Mutating a helical minibinder against a bacterial sulfatase-modifying factor-like protein

The target is a bacterial protein containing a sulfatase-modifying factor enzyme-like domain, and the sequence used here may cover just one domain of it.

Target sequence: MAPRPSKITTGSSYTDPTTGMELVLVKGGCFQMGDTFGNGDSDEKPVHEVCADDFYIGKYEVTQGQWKEIMVSNPSWFKDCGDNCPVEQVSWNAAQDFIKKLNQKTGKNYRLPTEVEWEYAARSGGKSEKYSGGNDADSAAWYSSNSGSKTHPVGTKSPNGLGIYDMSGSVWEWVQDWYDEGYYRRSPRNNPRGADSGTIRVLRGGSWANTPANLRASDRNGLDPSHRYADDGFRVVRTK

Starting binder, a 73-residue minibinder: MEEFKKFIKKLTIPELEKLLKFLKEEKEKVKKIVEYYQQAGNKEKEVFYMKVLILLNQMIAATEEEIEEKKSQ

Predicted starting complex, target first:
Amino acid sequence: MAPRPSKITTGSSYTDPTTGMELVLVKGGCFQMGDTFGNGDSDEKPVHEVCADDFYIGKYEVTQGQWKEIMVSNPSWFKDCGDNCPVEQVSWNAAQDFIKKLNQKTGKNYRLPTEVEWEYAARSGGKSEKYSGGNDADSAAWYSSNSGSKTHPVGTKSPNGLGIYDMSGSVWEWVQDWYDEGYYRRSPRNNPRGADSGTIRVLRGGSWANTPANLRASDRNGLDPSHRYADDGFRVVRTK
Amino acid sequence: MEEFKKFIKKLTIPELEKLLKFLKEEKEKVKKIVEYYQQAGNKEKEVFYMKVLILLNQMIAATEEEIEEKKSQ
């Protein structure tokens, strides 16, 4: 009797009927969050168990085409990349404005992921994946060595085990949480939402401008929620 | 960037590490300048310094790649 490979049933695909936005259902669970690989920064420690409920997550980062349909203008630096490239030069505040209008249009409750939801999804359901999509940065991610210093169409690198693309590289992704360097020491176990207050918000995943160190699923960054760069974007989630 | 890449190939690993430190420090300074002009609403200066920041990212990446290449020899 051959052992079953670890074939975790990926969540069902879902297409938002109003916008055509593609989502993946992520079955919740518990995992070891933080520097499970041993070479991460102090803000990735301690490794701790957290649990997330089920959620839908964008299969891709929000694209320039999707942004324009909701917001009309296009803030992106790399406009010539086209409608299927991630929107960037968006602040956390601008992402929230997009989500507010998206919810008005769809009647749904889209939001930014929490940091826990982001890492759980990036790890294909909390697994031991260094980069989202595997351990080979070139196959999994657009980053400093292969991007040509620009963005590229979403979904053109290898997806992770849940069928989610570009969670390593391409653009940094805003999450809901306030950034706190020491938060992992006091994180609740179930559905943590980050610090209650702060001055900077969390970014995850790294970008076309970063080396593999920032592509790691456990890497954390922070930025003022009003600031925006040519490598800052986001993806959305919603509750099941 | 071609001329920068030719320049760094001539450097030793210690020289490359010093250059990398300098570039990262300049990157942090330029990030603050971009943030200032975003907040001030000065689009022309914001665009200019965003171009500088992108160039610094390219130089940092090339320098890191050269260090790794020399260490693998």

The site consists mostly of loops. It includes the target's aromatic Trp77, Trp208 and Tyr229, the charged Arg228 and Asp231, and small residues such as Ser149 and Ala209. Helix 2 of the binder lies along target residues His227 to Tyr229, while helix 3 runs from Arg228 and Trp77 across to Ala209 and Ser149.

All structures and effects on binding described here are computed, and none has been measured. Each variant adds a mutation to the incumbent, the best design so far, and is compared with it. Mutations always refer to the binder.

1. Q58L replaces Gln58 on helix 3, which lies against the target's Ser149 and hydrogen-bonds to it. With Q58L in place, the binder is predicted to roughly match the incumbent. Leucine keeps the contact but cannot make the bond. Elsewhere, binder Glu65 gains a hydrogen bond to target Ser144, while target Tyr229 loses its bond to the backbone of binder Lys31 and its contact with binder Val34. These changes may offset one another, and the starting design stays.

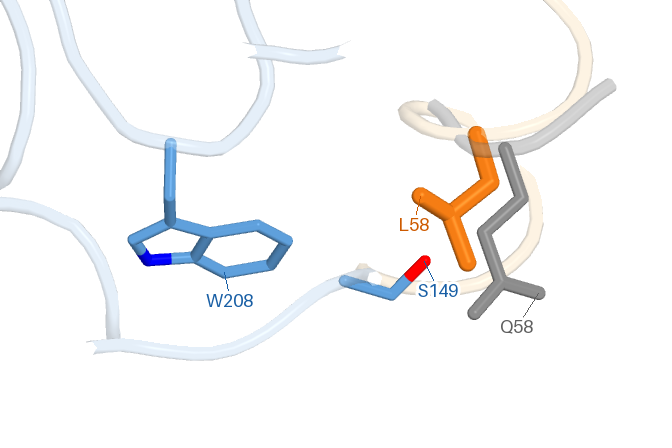
Q58L is shown near target Ser149 and Trp208, with the old side chain in gray, the new one in orange and target residues in blue. Only one of the repeated predictions is pictured each time, with dashes for its possible hydrogen bonds; a bond that most other predictions lack is treated as absent in the text.

2. M50F changes Met50 on helix 3, which rests against the target's Trp77 and Tyr229. The model says M50F weakens the interface. The variant cannot be placed reliably on the target, so its contacts are unknown. Possibly a rigid ring fits poorly where flexible methionine can bend around the aromatic side chains. Met50 is kept.

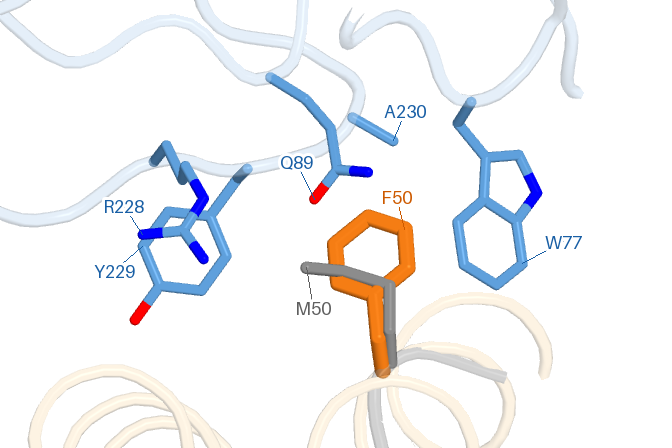
M50F is laid onto the earlier design's pose among target Trp77, Gln89, Arg228, Tyr229 and Ala230.

3. L53Y alters Leu53 on helix 3, another neighbor of the target's Tyr229. Predicted binding with L53Y improves. The new tyrosine still touches Tyr229 and also hydrogen-bonds to target Asp231. It probably suits this spot because the ring preserves a nonpolar contact while carrying a hydroxyl out to the carboxylate. This variant becomes the incumbent.

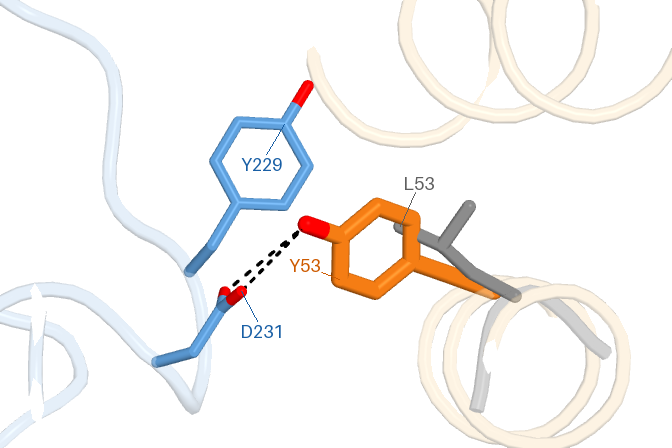
L53Y is shown with target Tyr229 and Asp231.

4. Y53S exchanges that tyrosine, with its contacts to target Tyr229 and Asp231, for serine. The expected effect is that binding gets weaker. Ser53 makes no lasting contact with the target, which suggests that a hydroxyl is of little use here without a side chain long enough to deliver it. Tyr53 stays.

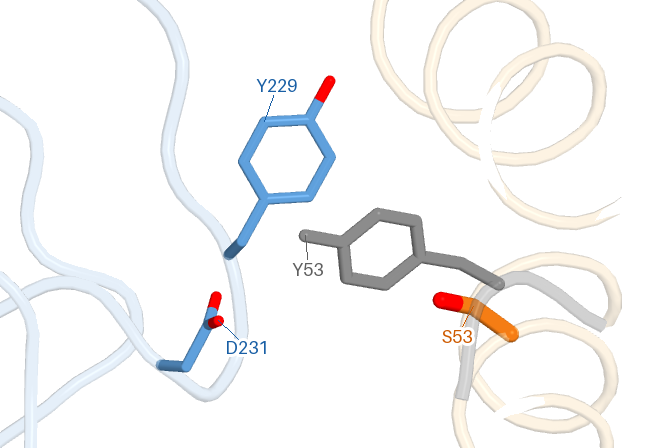
Y53S is shown with target Tyr229 and Asp231.

5. Q58N shortens Gln58, which in the present incumbent touches target Ser149 without a hydrogen bond. Q58N seems to leave predicted affinity intact. Asn58 forms a hydrogen bond to Ser149, and binder Glu65 gains one to target Ser145. Such bonds may bring little net benefit because the same groups can bond to water when the proteins are apart. The mutation is not carried forward.

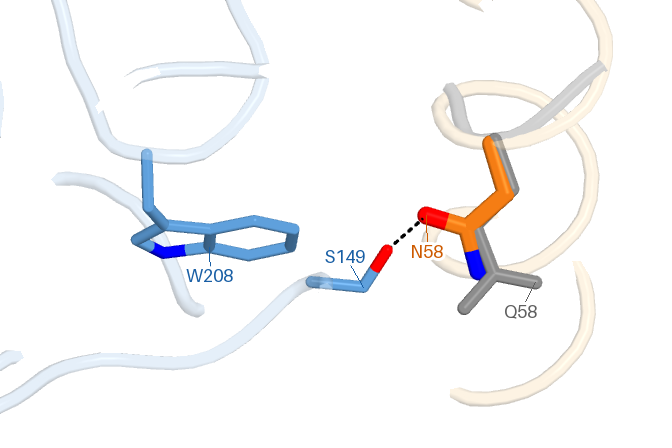
Q58N appears beside target Ser149 and Trp208.

6. E46Y replaces Glu46 on helix 3, which forms a salt bridge with the target's Arg228. For the binder carrying E46Y, the modelled association is strongly disfavored relative to the incumbent. No dependable bound structure emerges. Loss of the charge pair is a plausible cause, although the bulk of the ring could also interfere. Glu46 is retained.

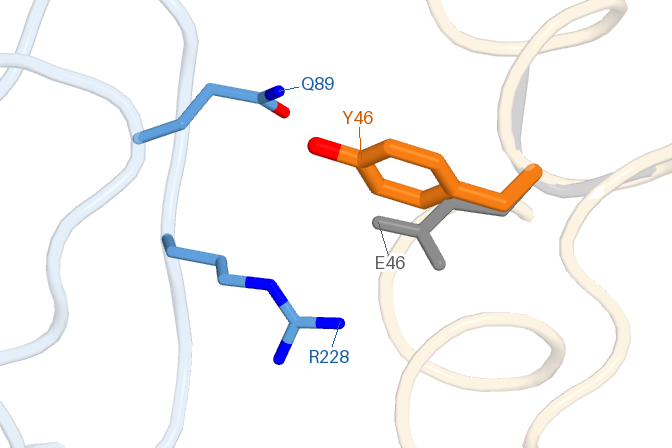
E46Y is superimposed on the earlier design's pose near target Gln89 and Arg228.

7. Q58I puts isoleucine in place of Gln58, next to target Ser149. With Q58I in place, the binder is predicted to outbind the incumbent by a wide margin. Ile58 touches the same serine, so the contacts alone do not explain the gain. Hydrophobicity is unlikely to be the whole answer, since leucine makes little difference in the starting design. Isoleucine branches closer to the backbone and may fit this surface more snugly, though the comparison is imperfect because the leucine variant lacks Tyr53. Q58I joins L53Y in the incumbent.

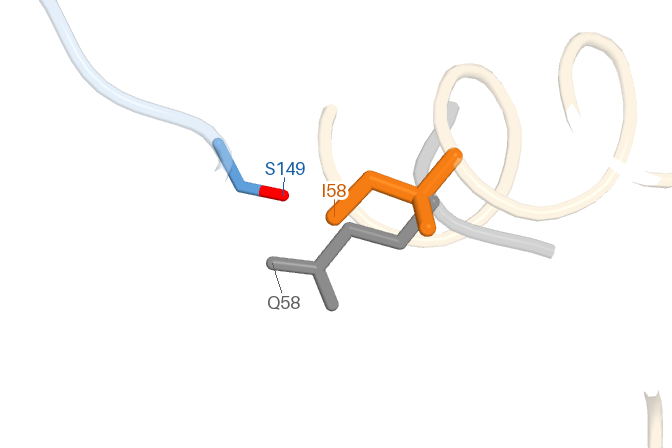
Q58I is shown next to target Ser149.

8. M50L swaps Met50, in contact with target Trp77 and Tyr229, for leucine. The model indicates that M50L weakens the interface. Leu50 reaches both rings, but binder Tyr53 loses its hydrogen bond and contact with target Asp231, and the backbone of binder Lys31 loses its bond to Tyr229. The branched side chain may shift how the helices sit. Together with the phenylalanine result, this suggests a preference for methionine's slim, adaptable chain, which is kept.

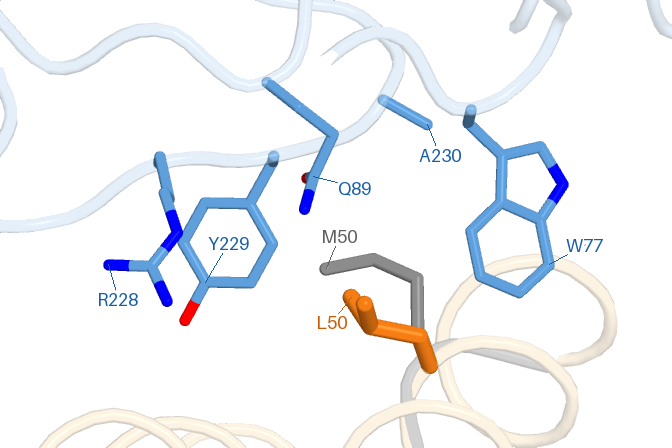
M50L is shown among target Trp77, Gln89, Arg228, Tyr229 and Ala230.

9. Y53M replaces Tyr53, which now lies against both Tyr229 and Asp231 of the target and hydrogen-bonds to the latter. Computed binding with Y53M worsens sharply. Met53 touches only Tyr229, and binder Lys31 loses both its backbone bond and its contact with that residue. Leucine, serine and methionine all fall short of tyrosine here, probably because none can both cover Tyr229 and bond to Asp231. The incumbent stands.

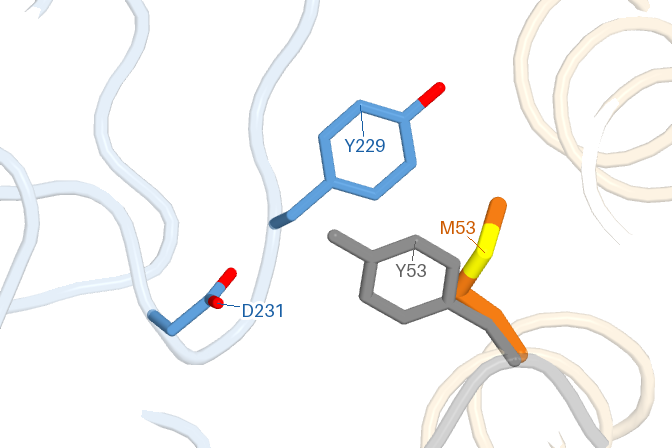
Y53M appears with target Tyr229 and Asp231.

10. K31M changes Lys31 on helix 2, which rests against target Tyr229 and makes a backbone hydrogen bond to it. The predicted effect is that binding gets stronger. Met31 preserves both interactions, and binder Met50 gains a contact with target Gln89. Methionine offers a long chain without lysine's charge, which may make it easier to bury beside an aromatic ring. K31M is carried forward.

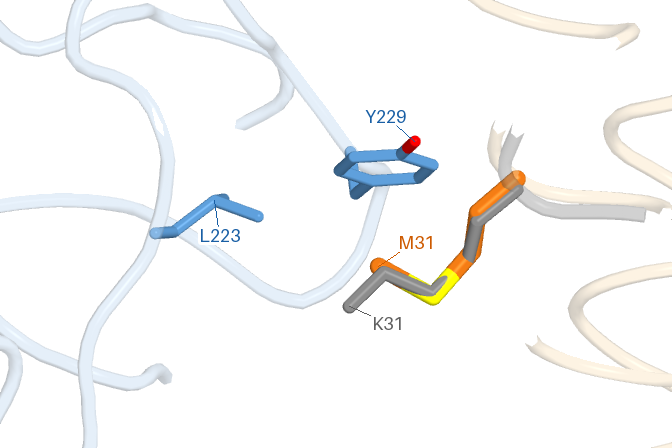
K31M is shown with target Leu223 and Tyr229.

11. Q38K alters Gln38 on helix 2, which lies against target Arg228 and hydrogen-bonds to its backbone. Q38K seems to diminish predicted affinity greatly. The variant's placement is too uncertain for contacts to be read. Lysine removes the amide that makes the bond and would bring a positive charge close to the arginine, and either could account for the loss. Gln38 stays.

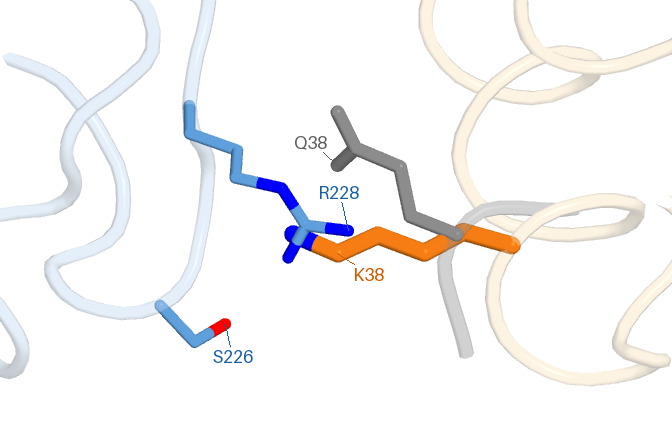
Q38K is laid onto the earlier design's pose beside target Ser226 and Arg228.

12. E35H replaces Glu35 on helix 2, which in the incumbent touches the target's His227 and hydrogen-bonds to it. For the binder carrying E35H, the computed association is favored over the incumbent. His35 gives up the hydrogen bond but lies against both Ser226 and His227 of the target. Its flat, largely neutral ring may cover this loop better and cost less to remove from water than a carboxylate. E35H enters the incumbent.

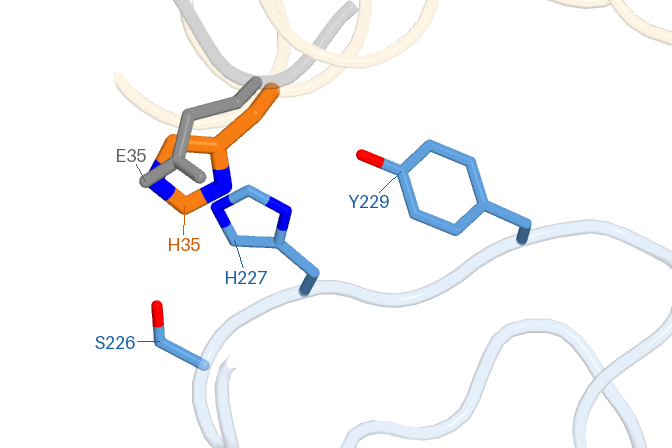
E35H is shown near target Ser226, His227 and Tyr229.

13. V34L enlarges Val34 on helix 2, which touches target Tyr229. With V34L in place, the modelled binder appears to match the incumbent. Leu34 keeps that contact, and binder Gln38 gains a hydrogen bond to target Gln89. Either aliphatic side chain seems adequate beside the ring, and Val34 is retained.

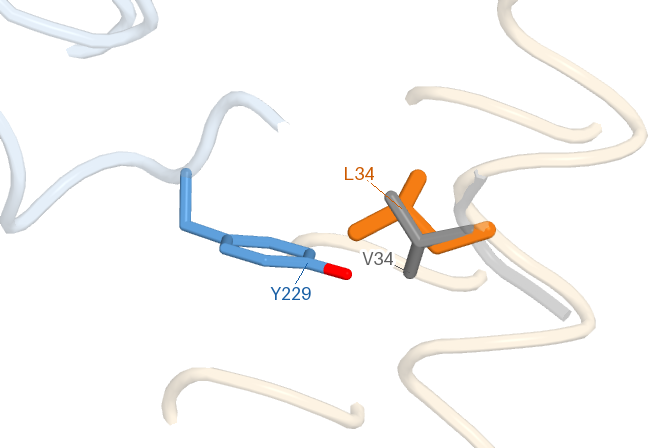
V34L appears beside target Tyr229.

14. A61N changes Ala61 on helix 3, which only grazes the target's Ser144, Ala209 and Thr211. The model says A61N greatly weakens the interface. Asn61 meets Ser144, while binder Glu64 loses its hydrogen bond and contact with Thr211. The larger polar side chain may prop this end of the helix away from the target, so a residue with little contact can still matter by being small. Ala61 stays.

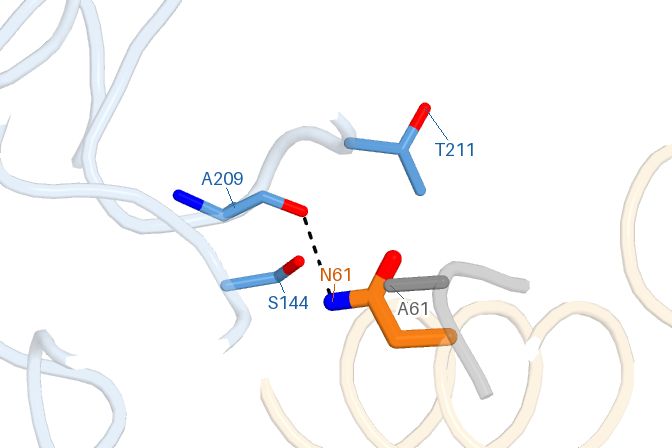
A61N is shown among target Ser144, Ala209 and Thr211.

15. L20K replaces Leu20 on helix 2, which has no persistent contact with the target. Predicted binding with L20K holds. Lys20 does not engage the target either, so the position is probably too far from the interface for the added charge to matter. The incumbent is unchanged.

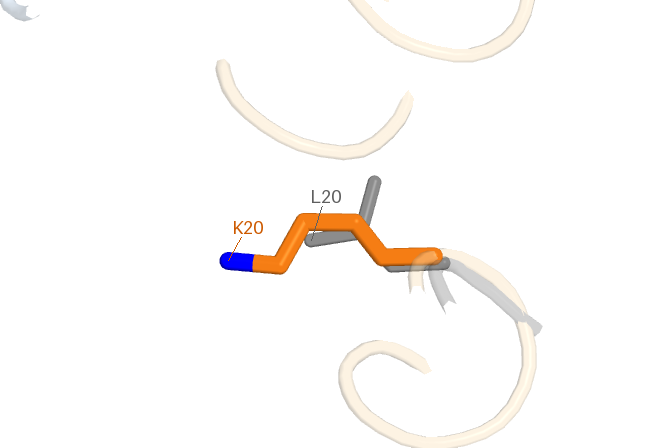
L20K is shown with no target residue close enough to be drawn.

16. N57M alters Asn57 on helix 3, which sits against target Ala209. The expected effect is that binding gets neither stronger nor weaker. Met57 touches the same alanine and finds no new partner, which may be why the extra nonpolar surface earns nothing. Asn57 is kept.

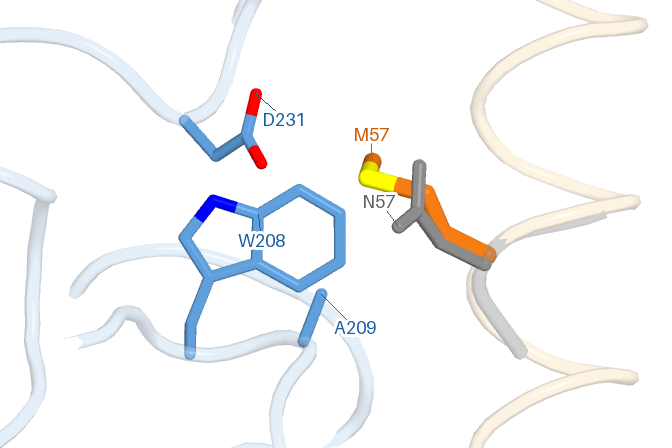
N57M appears near target Trp208, Ala209 and Asp231.

17. E64M replaces Glu64 on helix 3, which touches target Thr211 and hydrogen-bonds to it. E64M seems to leave computed affinity intact. Met64 keeps the contact without the bond. Threonine has both a hydroxyl and a methyl group, so it may accept a polar or a nonpolar neighbor. This also suggests that the lost hydrogen bond alone does not explain the A61N result. Glu64 remains.

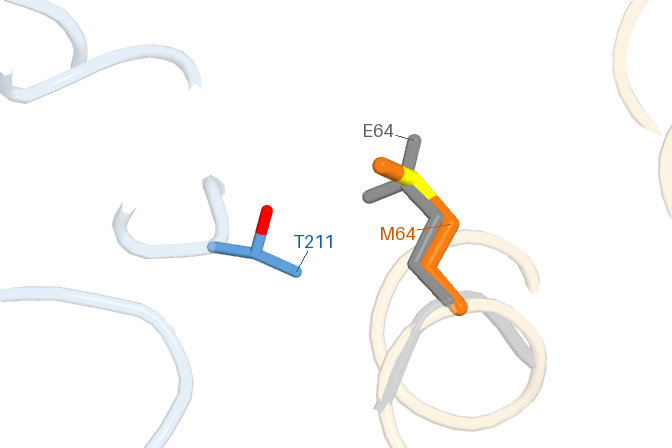
E64M is shown beside target Thr211.

18. V47A trims Val47 on helix 3, which contacts the target's Trp77. For the binder carrying V47A, the predicted association is on par with the incumbent. Ala47 still reaches Trp77, though binder Glu64 loses its hydrogen bond to target Thr211. Valine's extra bulk may be dispensable because binder Met50, Lys51 and Ile54 also cover the tryptophan. The mutation is not adopted.

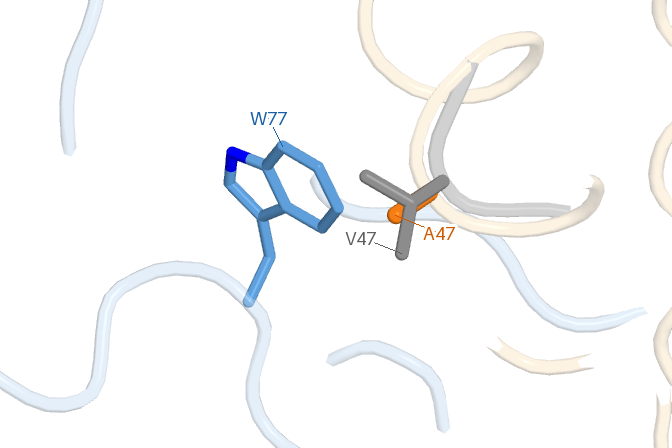
V47A is shown next to target Trp77.

The best design overall carries K31M+E35H+L53Y+Q58I. It is predicted to bind far better than the starting design, and its interface is modelled with confidence.

Final binder sequence: MEEFKKFIKKLTIPELEKLLKFLKEEKEKVMKIVHYYQQAGNKEKEVFYMKVYILLNIMIAATEEEIEEKKSQ

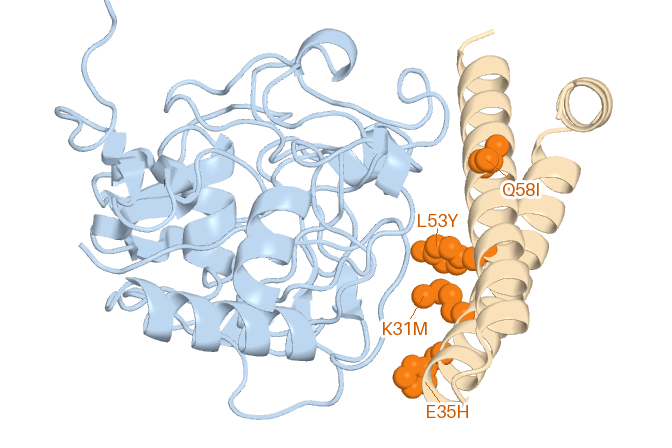
The whole final complex is shown with the target in pale blue, the binder in pale orange and the side chains that differ from the start as orange spheres.

The predictions favor a binder that surrounds the target's Tyr229 and Trp77 with well-fitted, mostly nonpolar side chains. On the binder, that means methionine over lysine at position 31, valine or leucine at 34, and methionine at 50, where it spans both rings. Position 53 does best with tyrosine, which touches Tyr229 while bonding to target Asp231. Binder Ile54 contacts target Trp77, Trp208 and Ala230, though no variant tests its importance.

Around this center, the models favor binder Gln38 for the backbone of target Arg228 and binder Glu46 for its charge. They also prefer histidine at position 35, against target Ser226 and His227, isoleucine at 58, against target Ser149, and a small alanine at 61. Binder positions 20, 47, 57 and 64 tolerate the substitutions tried.

The changes to avoid, by these predictions, are phenylalanine or leucine at 50, loss of the tyrosine at 53, a positive charge at 38, an aromatic ring in place of the acid at 46, and a larger polar residue at 61. Extra hydrogen bonds to the target's serines bring no clear predicted gain in these variants, and the fit of the side chain seems to count for more in that part of the site.